Scientist: The target is a glutaredoxin domain-containing protein from a Vulcanimicrobiota bacterium, and the binder is an 81-residue minibinder.

Target sequence: MEETTIYTKPGCPYCAAAMDDFRTRKVAFRQVDVQHDLTAREEMRRLSGGLRVPTIVHPDGKVDVGFDGF

Starting binder: GNSSKSKKARRKAQDKIEKLIEKQMKEDGLSKEEIVKLEDALMDVYDKMPESEEEVVELLLEELKDEPKLVEVVKKIRKKL

In silico complex, binder last:
């Protein structure tokens, strides 16, 4: 079973906000650091078309780029 | 701001800048280390919520001030705006 994946970087305020929202809504997620994991960075670029964080990949494969208007 | 108009402006600026950066990195033959540094700077700039391509460029120039080769890359992008 896949869970929600959130691609993040350190110091990203919208990444923190997205994860807080997930915790409040009881959404299981895993966090992936694209500053230090360059393989994950390339995967995020492929999925989202860019370098925007947060990038959120839902279990059904939907990709949301940004959070709350980014 | 975080209005609907501001969101659209930010996304438009991000889209245009990322296309120009990708093209310029290839034209200038940047090393992997140089590419990673430029990408890191761009992501840090995005945290400041710039709303225009020009604002992205100004913030990048400040972020990269100690990286003269990358500053020259960004100046070339500025000329293409």
């Amino acid at each position: 079973m896949e869970e929600t994946t959130i691609y993040t970087k350190p110091g990203c305020p919208y990444c923190a906000a997205a994860m807080d929202d997930f915790r409040t809504r009881k959404v299981a997620f895993r966090q992936v650091d694209v500053q230090h994991d360059l393989t994950a960075r390339e995967e995020m670029r492929r999925l989202s078309g860019g370098l925007r964080v947060p990038t959120i990949v839902h279990p059904d494969g939907k990709v949301d780029v940004g959070f709350d208007g980014f | 701001g975080n209005s609907s108009k501001s969101k659209k402006a930010r996304r438009k600026a991000q889209d245009k800048i990322e296309k120009l950066i990708e093209k310029q990195m290839k034209e200038d033959g940047l090393s992997k280390e140089e590419i990673v540094k430029l990408e890191d700077a761009l992501m840090d700039v995005y945290d400041k919520m710039p709303e225009s391509e020009e604002e992205v460029v100004e913030l990048l120039l400040e972020e990269l001030k100690d990286e003269p080769k990358l500053v020259e890359v960004v100046k070339k992008i500025r000329k293409k705006l």

What is the site like?

Colleague: It mixes the target's basic Lys9, Arg41, Arg45 and Arg52 with nonpolar surfaces on Tyr14, Leu38, Leu51 and Phe70. The binder meets it mainly through helices 1 and 2. Structures and outcomes alike are computed, with no experimental confirmation.

Scientist: What is the expected binding outcome of P50G in the first round?

Colleague: Probably unchanged binding. Neither proline nor glycine at this binder loop position keeps in contact with the target. The starting design remains the template, the best design so far, on which each replacement is made.

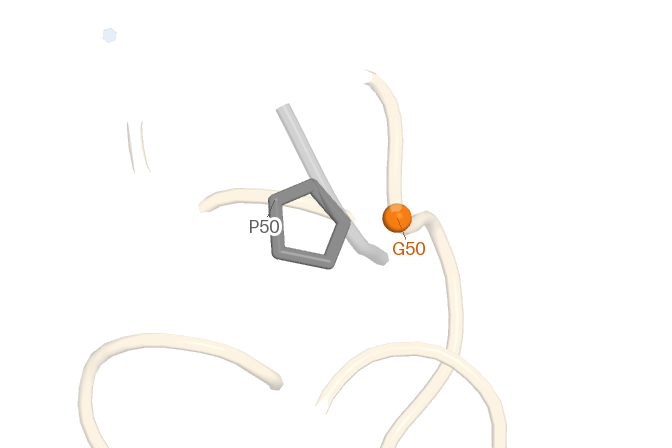
P50G, with no target residue near enough to draw; close-ups show old side chains in gray, new ones in orange and target residues in blue. Dashes in these pictures mark polar contacts in a single prediction; the description keeps to bonds found in a majority of the models.

Scientist: Is binding worse or better with R11A+Q14M?

Colleague: Neither, by prediction, so the template stays. In helix 1, alanine gives up Arg11's hydrogen bond to the target's Val65 backbone but also removes a positive charge beside target Arg52. Met14 rests against Arg52 without glutamine's hydrogen bond. The losses and the charge relief may cancel.

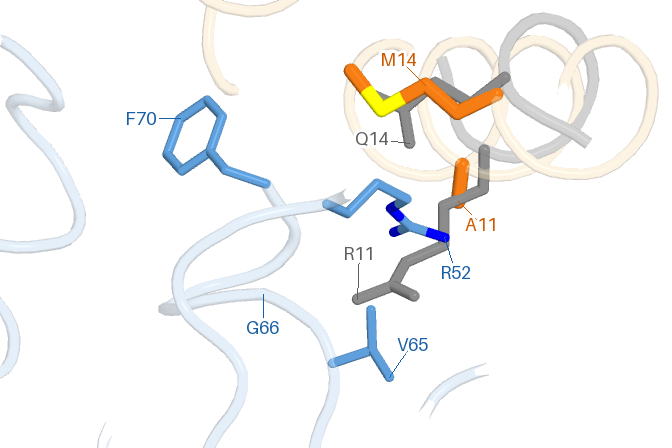
R11A+Q14M with target Arg52, Val65, Gly66 and Phe70.

Scientist: Is the E39V variant a stronger or weaker binder than the template?

Colleague: Far weaker, the prediction says. Glu39 in helix 2 forms salt bridges with target Arg41 and Arg45 and lies against Leu51. The variant cannot be placed reliably on the target, so its contacts are unknown, but losing the acid at this basic patch is a likely cause.

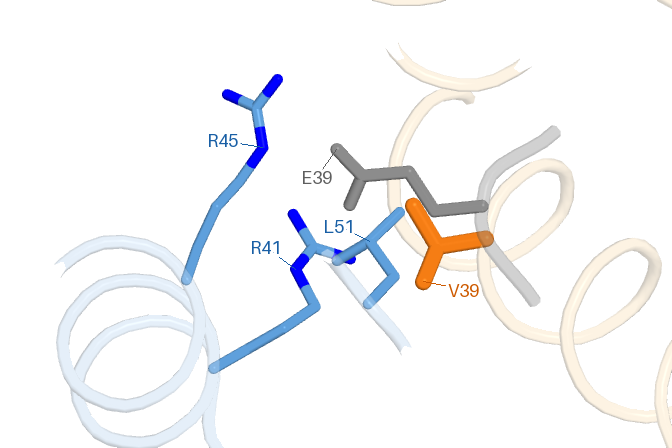
E39V with target Arg41, Arg45 and Leu51.

Scientist: What does D40W+Y46R do to the interaction?

Colleague: It is predicted to loosen it. In helix 2, Trp40 trades aspartate's salt bridge with target Arg41 for packing against Lys9, Gln35 and Arg41. Binder Arg46 brings a like charge near target Arg52, which tyrosine only grazed. Either replacement could be responsible.

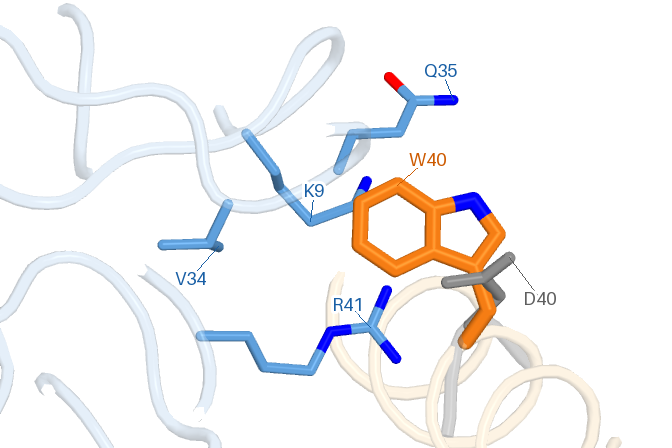
D40W with target Lys9, Val34, Gln35 and Arg41.

Scientist: What outcome is expected from K80L?

Colleague: Probably improved binding, so it joins the template. Position 80, in helix 4, has no lasting target contact with either side chain. Elsewhere, binder Glu18 gains packing against target Leu51, while binder Gln14 loses its packing against target Arg52. These shifts don't clearly explain the gain.

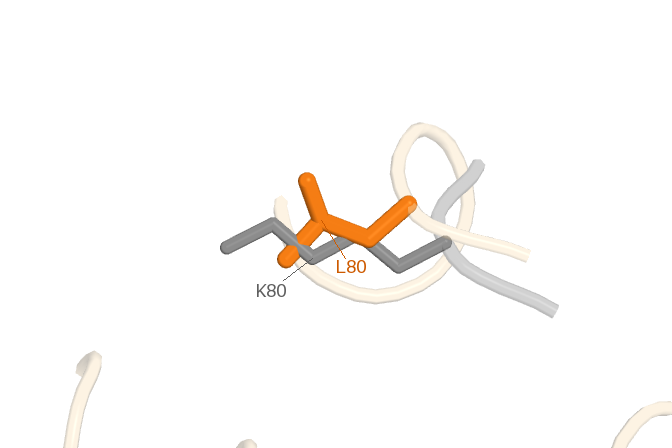
K80L, with no target residue close enough to draw.

Scientist: Is binding worse or better with R10T+R11A?

Colleague: Much worse, as modelled. These helix 1 arginines hydrogen-bond to the target backbone, Arg10 at Gly69 and Arg11 at Val65 and Phe70, and the shorter replacements lose those bonds. R11A is tolerated alongside Q14M, which casts suspicion on R10T or on losing both arginines together.

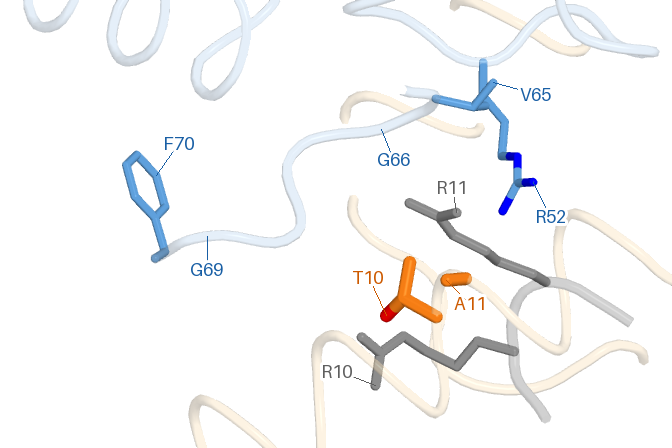
R10T+R11A with target Arg52, Val65, Gly69 and Phe70.

Scientist: Is P50G stronger or weaker than the template now that it carries Leu80?

Colleague: Weaker in this prediction. Position 50 still makes no stable contact. Binder Arg11 loses its hydrogen bond to the target's Phe70 backbone, but binder Lys7 gains one to the target's Asp68 backbone, so the contacts give no clear reason.

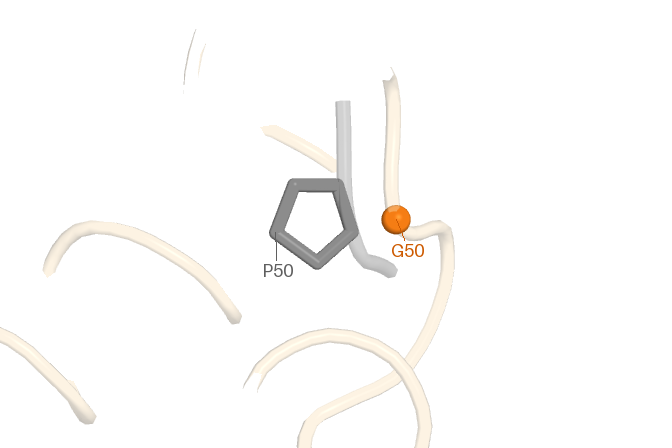
P50G, with no target residue in drawing range.

Scientist: Say what L42I does to the interaction.

Colleague: Nothing notable; the predicted interaction holds. Isoleucine in helix 2 settles against target Leu51, which leucine only brushes. That extra nonpolar contact apparently adds little, and the template keeps Leu42.

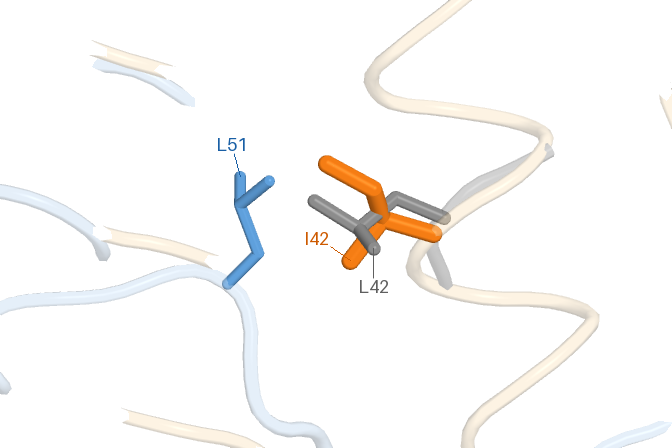
L42I with target Leu51.

Scientist: What is the expected outcome of M49G?

Colleague: Probably improved binding, and it is carried forward. The binder's loop methionine lies against target Tyr14 and Phe70, whereas glycine hardly reaches Tyr14. Meanwhile, binder Lys7 gains a salt bridge with target Asp68, and binder Asp47 meets target Cys12. Removing bulk may let the neighboring helices sit better.

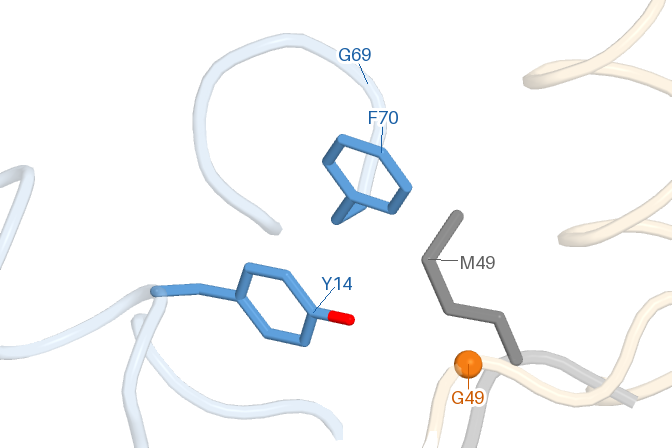
M49G with target Tyr14, Gly69 and Phe70.

Scientist: Is binding worse or better with K48Q?

Colleague: Neither; it is predicted to be unchanged. Neither lysine nor glutamine at this helix 2 position engages the target consistently, and the template stays as it is.

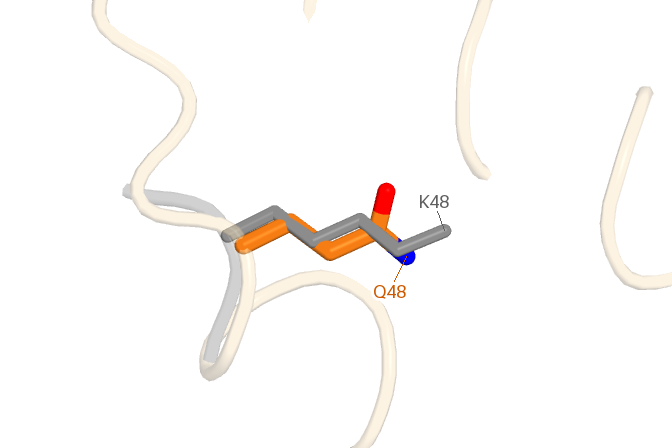
K48Q, with no target residue near enough to show.

Scientist: Is the E18L variant stronger or weaker?

Colleague: Weaker, as computed. Leucine in helix 1 preserves the packing against target Gly50 and Leu51 but cannot make glutamate's hydrogen bond to the Leu51 backbone. Binder Lys7 also loses its salt bridge. A new one between binder Glu22 and target Arg45 apparently doesn't compensate.

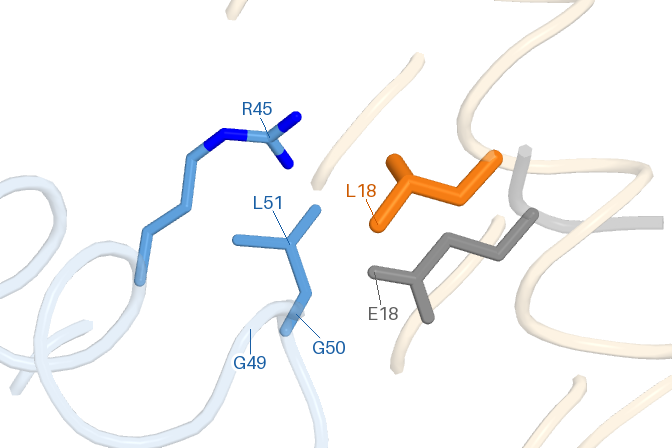
E18L with target Arg45, Gly49, Gly50 and Leu51.

Scientist: What does D47S do to the interaction?

Colleague: It loosens the modelled interaction. Asp47 in helix 2 forms a salt bridge with target Lys9 and sits against Cys12 and Pro13. The smaller, neutral serine only skims that surface, so lost charge pairing and lost packing may both matter.

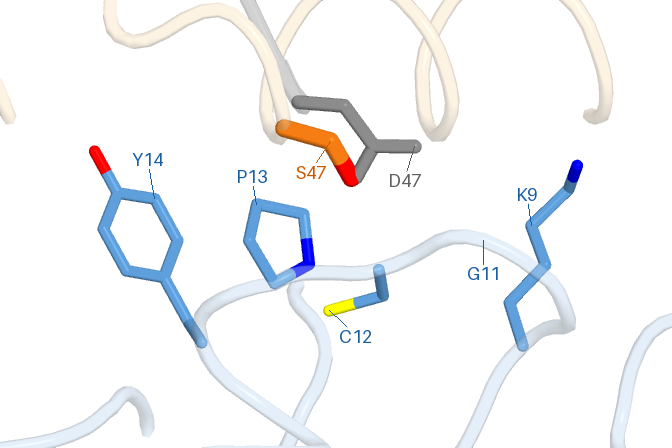
D47S with target Lys9, Cys12, Pro13 and Tyr14.

Scientist: What is expected from P50G with Gly49 now beside it?

Colleague: Probably unchanged binding, so the template keeps Pro50. The position again stays off the target. New contacts appear elsewhere, including a hydrogen bond from binder Arg10 to target Tyr14, without evident benefit.

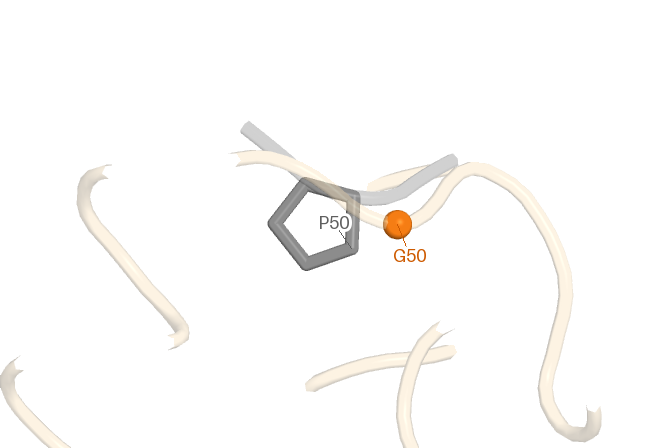
P50G, with no target residue close enough to show.

Scientist: Is binding worse or better with M43L?

Colleague: Worse, by prediction. Both side chains reach from helix 2 to target Lys9 and Leu51, so the contacts don't explain it. Flexible, unbranched methionine may simply fit the space better.

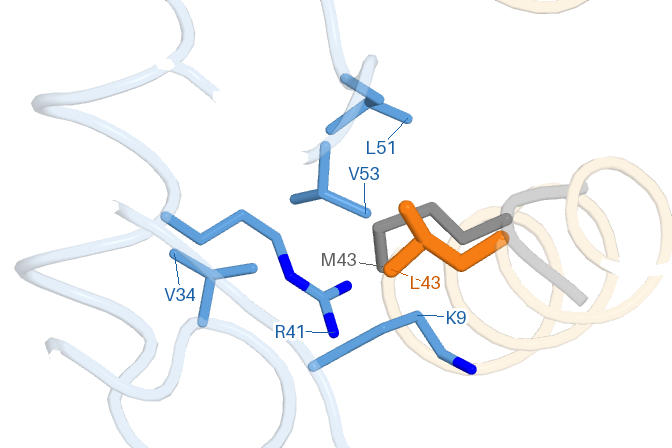
M43L with target Lys9, Val34, Arg41, Leu51 and Val53.

Scientist: Is P50G+K75E stronger or weaker than the template?

Colleague: It is predicted to be about on par, and neither replacement is kept. The loop position and position 75 in helix 4 lack persistent target contacts before and after. Binder Arg10 again bonds to target Tyr14, while binder Asp47 slips off target Cys12.

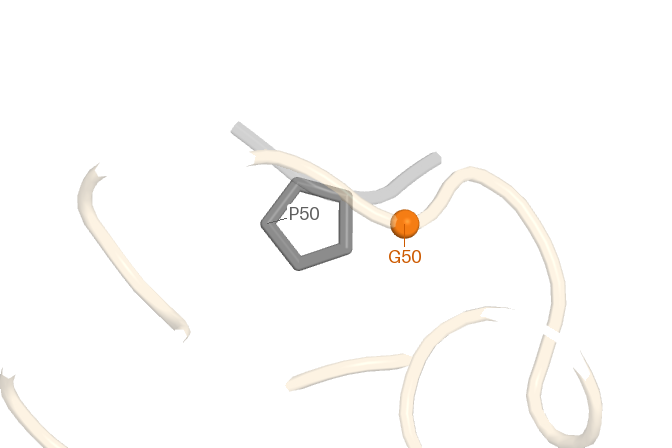
P50G, with no target residue near enough to draw.

Scientist: Say what Y46R+K48Q does to the interaction.

Colleague: It is predicted to tighten it, and both enter the template. In helix 2, Tyr46 only grazes target Tyr14, whereas Arg46 lies against target Arg52 despite their like charges. Binder Gln48 makes no lasting contact, and binder Met43 loses its packing against target Leu51.

K48Q alone changes little on the same template, which points to Y46R, alone or in concert with it. Arginines can stack their flat ends, which might offset the repulsion. Still, Y46R accompanies a predicted loss when paired with D40W on the starting design, so its value may depend on context.

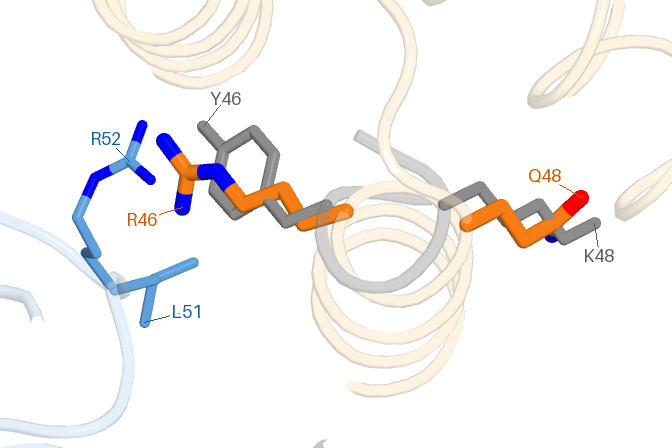
Y46R+K48Q with target Leu51 and Arg52.

Scientist: Which design is best overall?

Colleague: The one carrying Y46R+K48Q+M49G+K80L. It is predicted to bind far better than the start, with a confidently modelled interface.

Final binder: GNSSKSKKARRKAQDKIEKLIEKQMKEDGLSKEEIVKLEDALMDVRDQGPESEEEVVELLLEELKDEPKLVEVVKKIRKLL

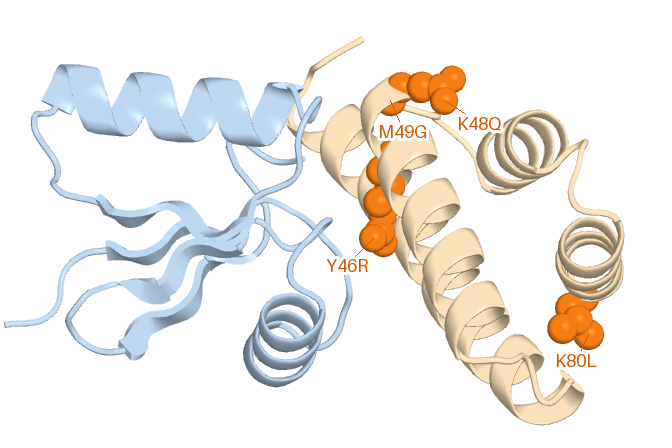
The final complex, with the target pale blue, the binder pale orange and side chains that differ from the start as orange spheres.

Scientist: So what does this target want from a binder?

Colleague: The predictions favor acids along helix 2 facing the target's basic residues. The best support is for Glu39 against target Arg41 and Arg45, and Asp47 against target Lys9. Binder Asp40, Asp44 and, in helix 1, Asp15 also form salt bridges, though none is replaced alone.

In helix 1, they favor long polar side chains that reach the target backbone: Glu18 to Leu51, Arg11 to Val65, and Lys7 to Asp68, with which it also pairs by charge. Elsewhere in the binder, they prefer methionine at 43, glycine at 49 and, in this setting, arginine at 46. Leu80 helps for reasons that remain unclear.

They argue against removing the acids at binder positions 18, 39 or 47, shortening Arg10 and Arg11 together, or putting leucine at 43, and glycine at 50 never brings a gain. Nonpolar contact appears to be a poor substitute for the key salt bridges and backbone hydrogen bonds.